The starting design is a 94-residue minibinder modelled against an LTD domain-containing protein from Gastropoda.

Target sequence: MMRGEVSAKTTYQRTANGPVSISEANPEGKFILLENNATGGVRKDMNLDGWKLRRVCDNNTKRPYEYIFRNYILKPNKSVKIFARSLASQAGPNDLVYRDADTWGTGAEVATTLLNEKGEEKASHIQKTNYSQ

Starting design: LRIRRDDRGDIQTITVTVGNVRVRILLSRRDNPNRRIEVVSVSIIRPGNRLFLRVTVIVFENGRRIKIVIVDVSIDDADLDDDDDSDDEFIIDV

Co-folded model of the target and the binder:
């Protein structure tokens, strides 16, 4: 009864300052997907060396998840998944693995941000889910 | 599908009505009052068998485009078939 009557209203808000976006942040904490969008007709390699993914979940705001890219170039119109450690077996040869935790975390409000090497936010993905009866 | 747009002060409101479902998206500049926004598109999309209202916004500051914001708000297909009205409101700080 309660499962059949619960509805969820989800919003996703994405921002990008530049060609790299967070096109998906899996709500079950399995992976984060980045894309190098060749918008505006400019196609360029994006060197992510020293860039950081940060993810904060409302059910554990004291433990932000952080991943730092090392020596990684995201080619134009290509994407990369960064899998949580427990799903490393699903990562293909062009994917990455977050090895600090078995999950990227979950929550009703989850913020995933991409920071460049200077700590400037270049992309964000904010999930908000409201449950109602 | 009906779309209304209101721009009052620091808030631009987009109201979308589909049958008995009304969704209001409030684009707020209150934290950054020098910013201007341009709503580029309002559309219905169905990625992965889920129905979403998508609003795409360009944000300007000092006459320069500074970022693109895409907001997706879920719409349950069952709500579209329900006789009960629904009215959801979402505030987006731009």
């Amino acid at each position: 009864m309660m499962r059949g009557e619960v509805s969820a209203k989800t919003t996703y808000q994405r921002t990008a300052n530049g060609p790299v976006s967070i096109s998906e942040a899996n709500p079950e904490g399995k992976f984060i997907l980045l894309e190098n969008n060749a918008t505006g007709g400019v196609r360029k390699d994006m060197n992510l060396d020293g860039w950081k993914l940060r993810r904060v979940c409302d059910n554990n705001t004291k433990r932000p998840y952080e991943y730092i890219f090392r020596n990684y170039i995201l080619k134009p119109n290509k994407s990369v998944k960064i899998f949580a450690r427990s799903l490393a077996s699903q990562a293909g040869p062009n994917d990455l693995v977050y090895r600090d935790a078995d999950t990227w975390g979950t929550g009703a409000e989850v913020a995933t941000t991409l920071l460049n090497e200077k700590g400037e936010e270049k992309a964000s993905h904010i999930q908000k889910t409201n449950y109602s009866q | 599908l009906r779309i209304r747009r209101d721009d009052r002060g620091d808030i631009q409101t987009i109201t979308v009505t589909v049958g008995n479902v009304r969704v209001r998206i409030l684009l707020s500049r209150r934290d950054n009052p020098n910013r201007r926004i341009e709503v580029v598109s309002v559309s219905i999309i169905r990625p992965g068998n889920r129905l979403f209202l998508r609003v795409t916004v360009i944000v300007f500051e000092n006459g320069r485009r500074i970022k693109i914001v895409i907001v997706d708000v879920s719409i349950d297909d069952a709500d579209l078939d329900d006789d009960d009205d629904s009215d959801d409101e979402f505030i987006i700080d731009v």

The binder's sixth strand runs antiparallel to a target strand spanning A8 to A16. Binder I68, I70, D72 and S74 form backbone hydrogen bonds with target A16, R14, Y12 and T10, respectively. From the binder's fifth and seventh strands, F52, F90 and I92 rest against target Y12, T11 and Q13, while binder D79 and D88 form salt bridges with target K9.

All structures and changes in binding described here are computational predictions, with no measurement to confirm them. Each candidate makes one substitution in the running best, initially the starting design, and is compared with it.

## Candidate 1: V71->I

What does V71->I do in the binder's sixth strand?

Result: The substitution is predicted to be neutral and is not kept. Valine only grazes target Y12 and Q13, and isoleucine's extra carbon brings no firmer contact.

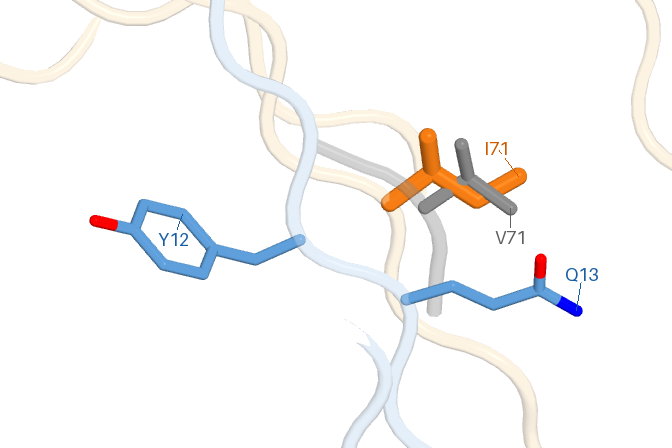
V71->I near target Y12 and Q13, with the old side chain gray, the new one orange and target residues blue. The close-ups each come from a single predicted structure, whose polar contacts are dashed; some don't hold up in repeat predictions, and the text doesn't count them.

## Candidate 2: I68->T

How does the polar substitution I68->T fare?

Result: Its predicted effect is neutral, so I68 stays. Both residues hydrogen-bond to target A16 through the backbone, which may explain why the side chain matters little.

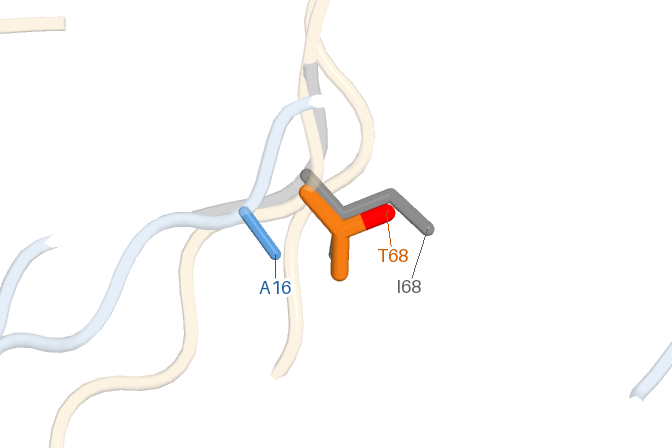
I68->T beside target A16.

## Candidate 3: V73->I

What follows from enlarging a sixth-strand side chain with V73->I?

Result: The prediction is again neutral, and the running best stands. Isoleucine lies against target T11 as valine does, so extra hydrophobic bulk seems to add nothing.

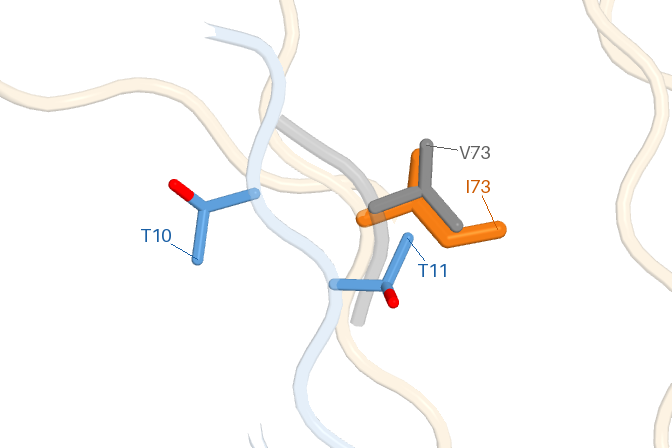
V73->I with target T10 and T11.

## Candidate 4: I92->V

What happens when I92->V shortens a seventh-strand side chain?

Result: This too is predicted to be neutral and is not adopted. Valine still reaches target Q13, preserving the contact isoleucine makes.

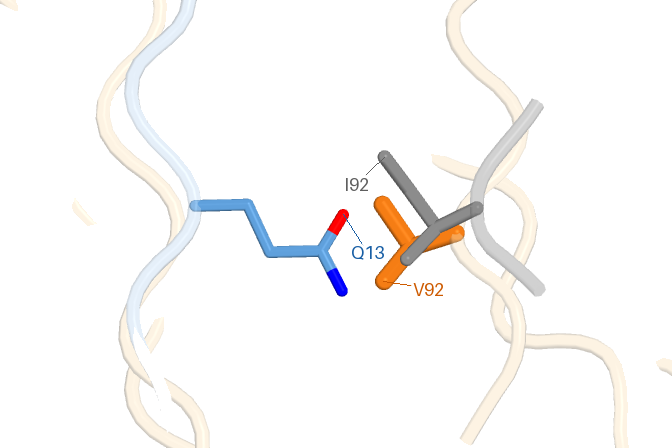
I92->V beside target Q13.

## Candidate 5: D88->A

How does the design respond to D88->A in the seventh strand?

Result: The substitution is predicted to be deleterious, and D88 is retained. Aspartate forms a salt bridge with target K9, whereas alanine has no lasting contact with the target. Losing that charge pair is the likely cost.

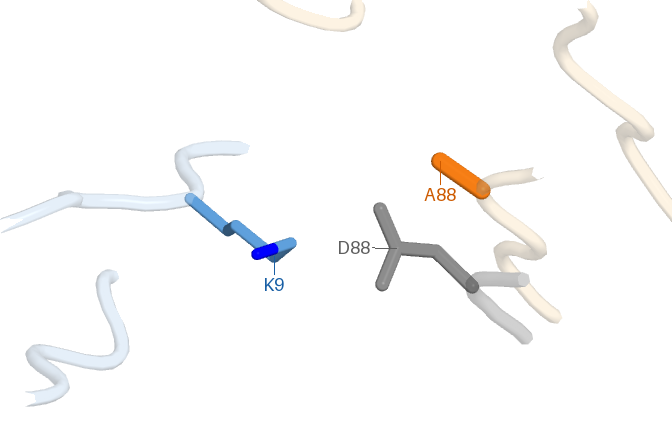
D88->A near target K9.

## Candidate 6: F52->I

What comes of replacing a fifth-strand aromatic ring through F52->I?

Result: A deleterious effect is predicted, so F52 remains. Phenylalanine sits against target Y12, a contact the smaller isoleucine fails to hold. Binder S74 also loses its packing on target T10 and its side-chain hydrogen bond to that residue's backbone, suggesting that the ring helps seat the neighboring strand.

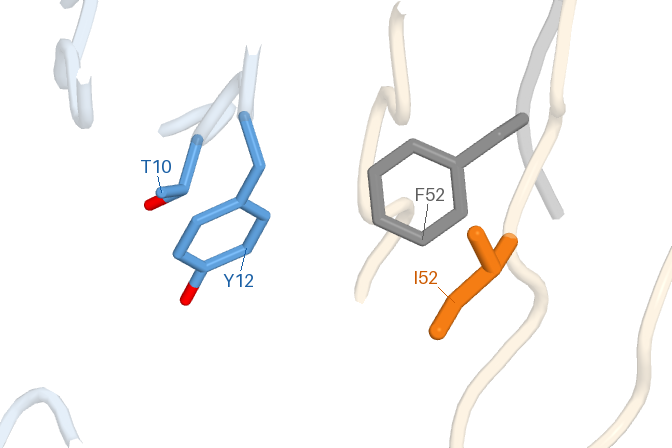
F52->I with target T10 and Y12.

## Candidate 7: D72->R

What does the charge reversal D72->R do?

Result: It is predicted to be strongly deleterious and is discarded. Aspartate pairs with target Y12 through the backbone and also packs against it. With arginine, no reliable bound arrangement emerges, so its contacts cannot be read. A long, positive side chain near target R14 and binder R54 could plausibly cause crowding or repulsion.

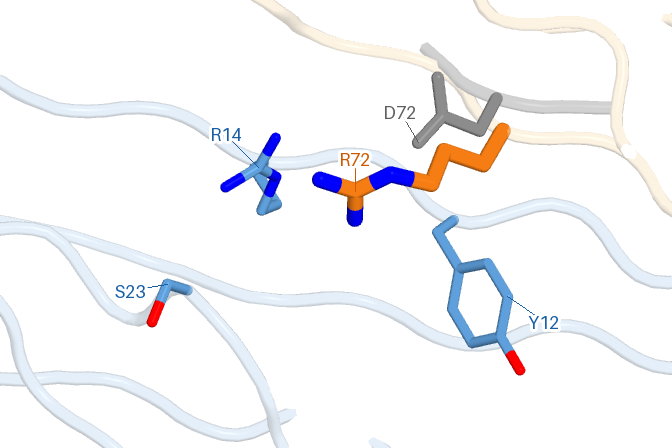
D72->R laid onto the earlier design's pose, with target Y12, R14 and S23.

## Candidate 8: S74->Y

How does S74->Y fare at the end of the strand pairing?

Result: The predicted effect is deleterious, and serine stays. Tyrosine keeps the backbone pairing and packing with target T10, but loses the hydrogen bond from serine's side chain to the T10 backbone. Its hydroxyl, at the far end of a rigid ring, is probably out of position to make it.

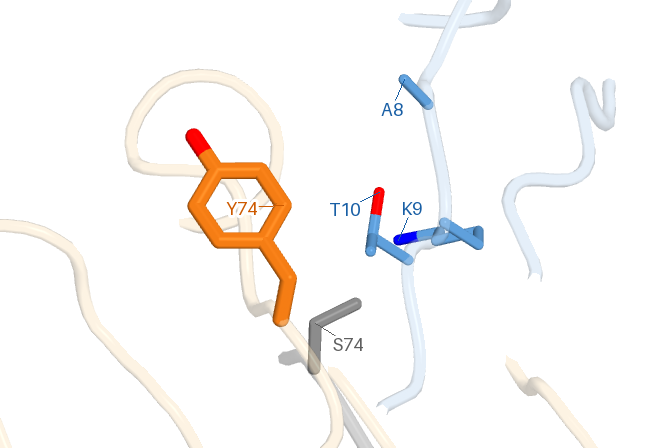
S74->Y with target A8, K9 and T10.

## Candidate 9: R54->N

What is the effect of removing a fifth-strand charge with R54->N?

Result: The substitution is predicted to be deleterious and is dropped. Binder R54 lies close to the similarly charged target R14, while asparagine makes no consistent target contact. Relieving that repulsion might be expected to help, so the contacts do not explain this outcome.

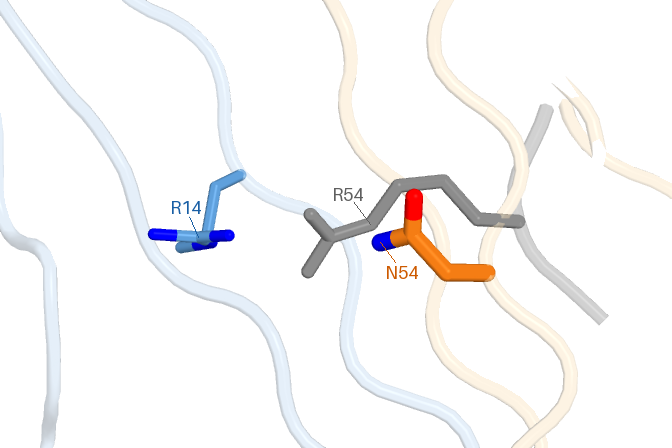
R54->N near target R14.

## Candidate 10: I70->Y

What happens when I70->Y puts a ring on the pairing strand?

Result: The prediction is deleterious, leaving the starting design as the running best. Tyrosine preserves the backbone hydrogen bond with target R14 and adds packing against it, so the contacts do not account for the loss. One possibility is that the ring is too bulky for its surroundings.

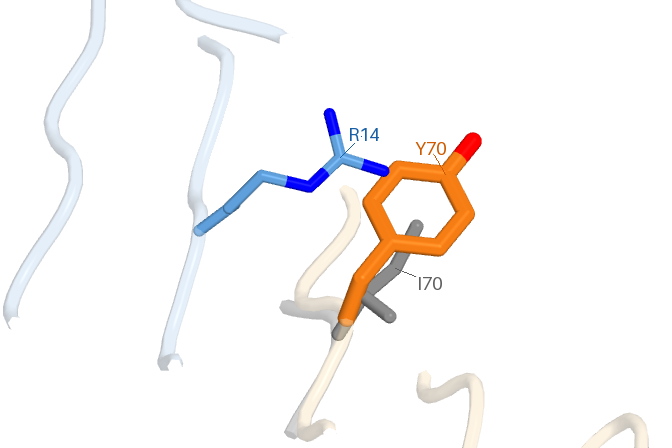
I70->Y beside target R14.

## Candidate 11: V73->T

How does introducing a hydroxyl with V73->T affect the design?

Result: It is predicted to be beneficial, and this candidate becomes the running best. Threonine has nearly valine's shape and still packs against target T11, but now hydrogen-bonds to it as well. Binder F90 also gains contact with target K9. Since isoleucine was neutral here, the gain probably comes from giving T11 a polar partner.

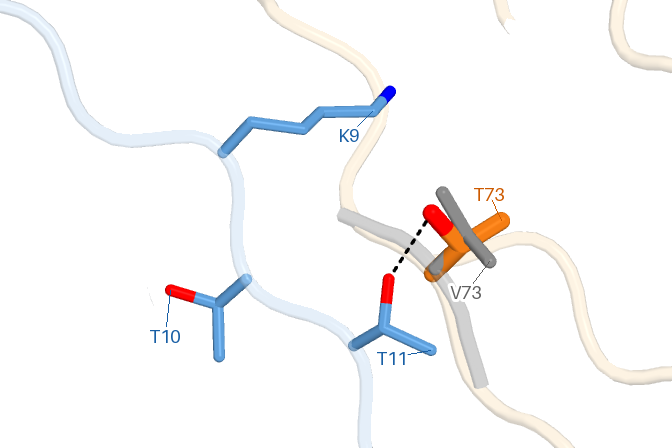
V73->T with target K9, T10 and T11.

## Candidate 12: S74->E

With T73 in place, what does S74->E do?

Result: A strongly beneficial effect is predicted, and the new running best carries both T73 and E74. Like serine, glutamate pairs with target T10 through the backbone and makes a further hydrogen bond to the T10 backbone. It also packs against target K9 and T10. Elsewhere, binder I68 gains packing on target A16, while binder F90 loses its contact with K9.

Glutamate appears to combine what serine and tyrosine each offer in part: a well-placed polar group and more contact surface. Its charge may also suit the nearby K9, although no salt bridge between them is seen.

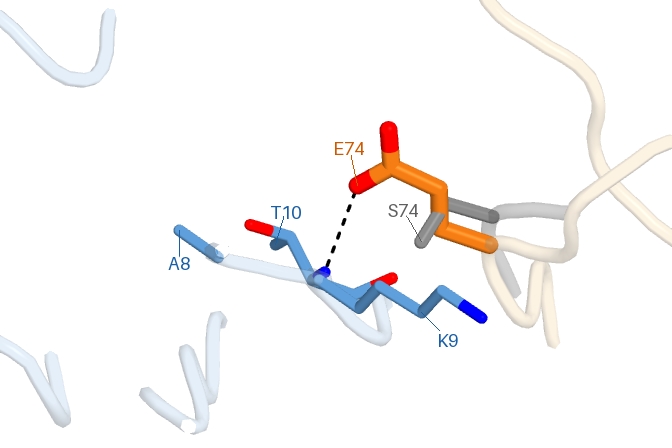
S74->E with target A8, K9 and T10.

## Candidate 13: V71->I

How does V71->I behave in this new background?

Result: Once more it is predicted to be neutral and is not kept. Either residue merely brushes target T11, Y12 and Q13. Binder I68 loses its packing on target A16, at no evident cost.

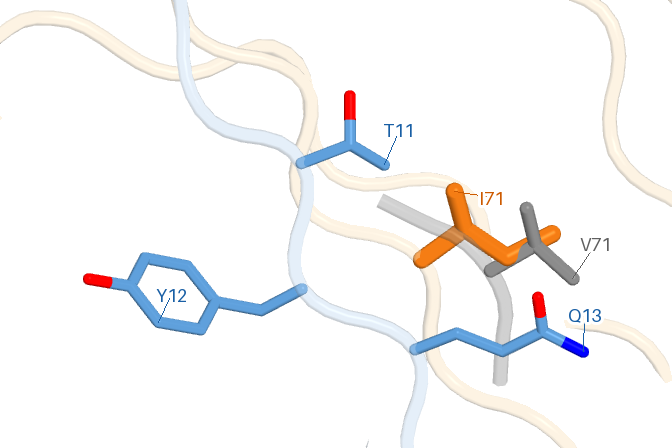
V71->I near target T11, Y12 and Q13.

## Candidate 14: I70->V

What follows from trimming a side chain with I70->V?

Result: The predicted effect is neutral, so I70 stays. In the running best, isoleucine both pairs with the backbone of target R14 and packs against it, and valine does the same. Together with the tyrosine result, this suggests that a compact, branched residue suits the position.

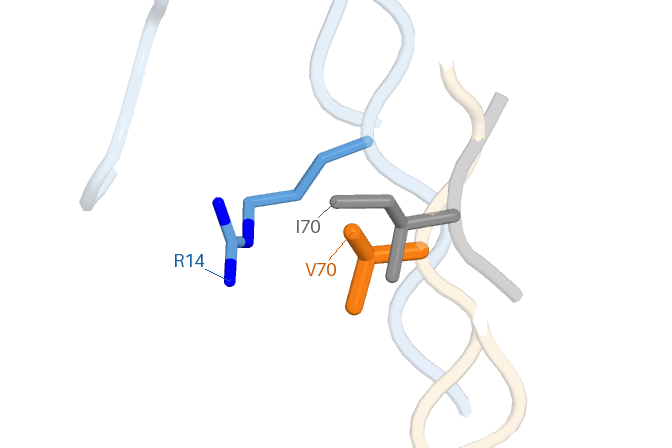
I70->V beside target R14.

## Candidate 15: D88->E

What does lengthening an acidic side chain with D88->E do?

Result: This is predicted to be neutral and is not carried forward. By now binder D88 only skims target K9, and the longer glutamate restores the salt bridge. That may add little because binder D76 and D79 already engage the same lysine.

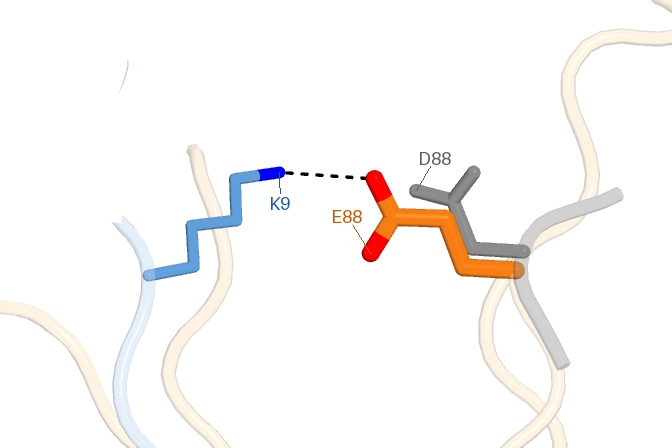
D88->E near target K9.

## Candidate 16: D82->G

How does D82->G fare in the binder's acidic loop?

Result: A neutral effect is predicted, and the running best is unchanged. Neither aspartate nor glycine holds a contact with the target, so the position seems peripheral to the interface.

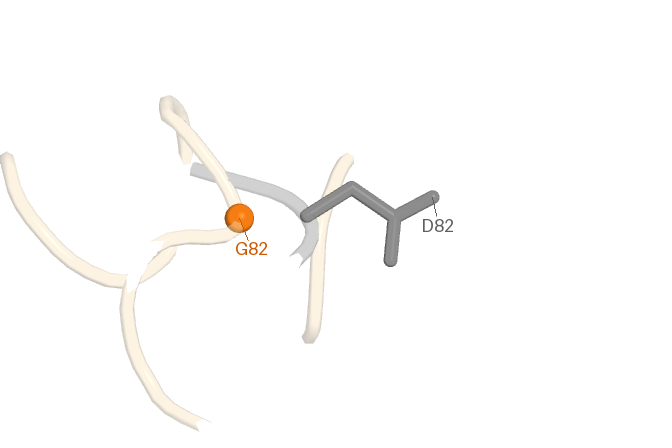
D82->G, with no target residue close enough to be drawn.

## Candidate 17: I66->S

What happens with I66->S, early in the sixth strand?

Result: The substitution is predicted to be neutral and is not adopted. Isoleucine makes only glancing contact with target N17, as serine does with A16 and N17. Binder V69 loses its packing on target Q13 without an apparent penalty.

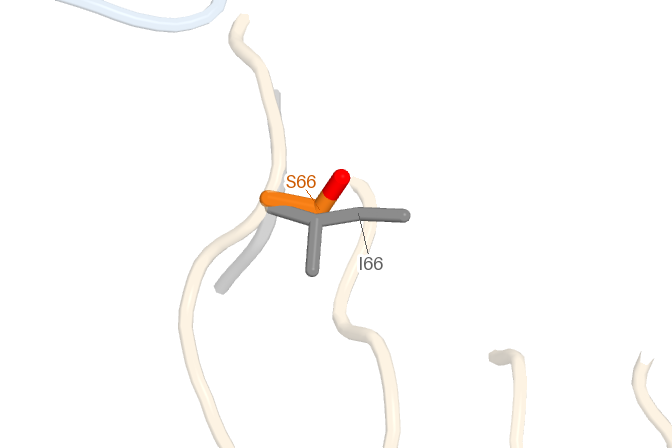
I66->S, with no target residue near enough to appear.

## Candidate 18: E74->L

What comes of swapping an acid for a hydrophobic residue with E74->L?

Result: The prediction is strongly deleterious, and E74 stays. Leucine keeps the backbone pairing with target T10 but loses the additional hydrogen bond and the packing on K9 and T10. The binder also loses the salt bridge from D76 to target K9 and the packing of K67 and I68 on target N17 and A16. Binder T73 and F90 gain packing on target T11, evidently too little to compensate. As with tyrosine, the missing hydrogen bond to the T10 backbone is a likely contributor.

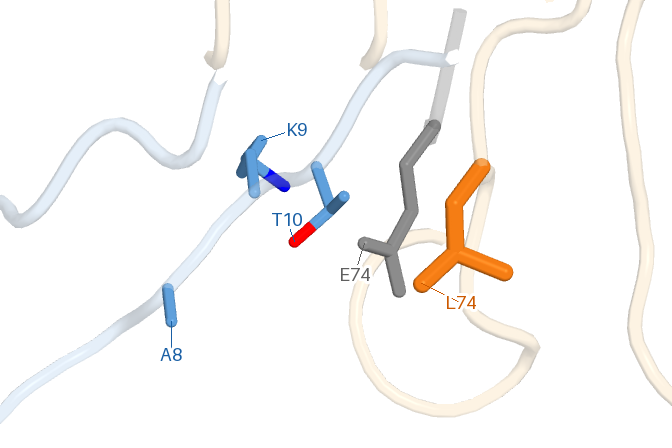
E74->L with target A8, K9 and T10.

## Candidate 19: D79->S

What is the effect of D79->S in the acidic loop?

Result: It is predicted to be neutral, so D79 is retained. Aspartate's salt bridge with target K9 disappears, and serine makes no stable contact in its place. Other nearby binder acids, such as D76, may make up for it.

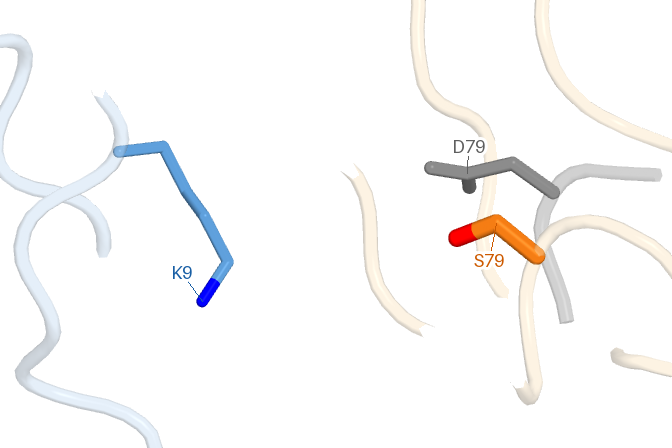
D79->S near target K9.

## What this target wants from a binder

The best design overall is candidate 12, which carries V73->T/S74->E and is predicted to bind far better than the starting design.

Final design: LRIRRDDRGDIQTITVTVGNVRVRILLSRRDNPNRRIEVVSVSIIRPGNRLFLRVTVIVFENGRRIKIVIVDTEIDDADLDDDDDSDDEFIIDV

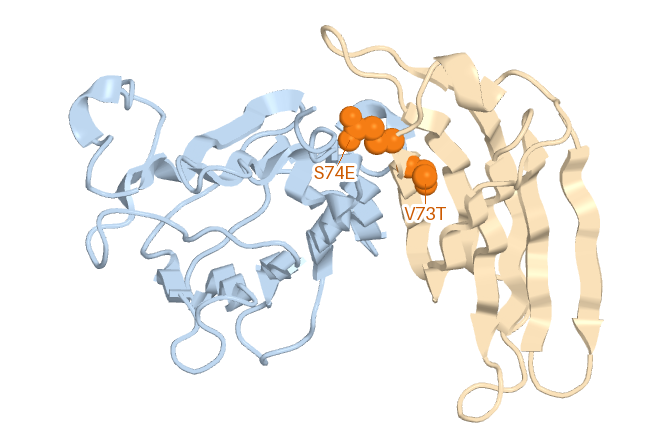
The whole final complex, with the target pale blue, the binder pale orange and the side chains that differ from the start as orange spheres.

The predictions favor a binder strand that pairs with target T10, Y12, R14 and A16 through positions 74, 72, 70 and 68. At 74 they favor glutamate, which hydrogen-bonds to the T10 backbone and packs against K9 and T10. At 73 they favor threonine over valine or isoleucine, although its hydrogen bond to target T11 is not a steady feature of the final model.

Beside target Y12, the favored binder residues are the aromatic F52 and the short, acidic D72. Position 70 suits isoleucine or valine, and R54 is preferred to asparagine for reasons that remain unclear. Acidic partners for target K9 also appear useful, though with T73 and E74 in place, adding or removing a single salt bridge makes little predicted difference. Binder positions 66, 68, 71, 82 and 92 tolerate the substitutions tried.

Above all, the predictions argue against arginine at 72 and leucine at 74. They also disfavor tyrosine at 70 or 74, isoleucine in place of the ring at 52 and, in the starting background, removal of the acid at 88.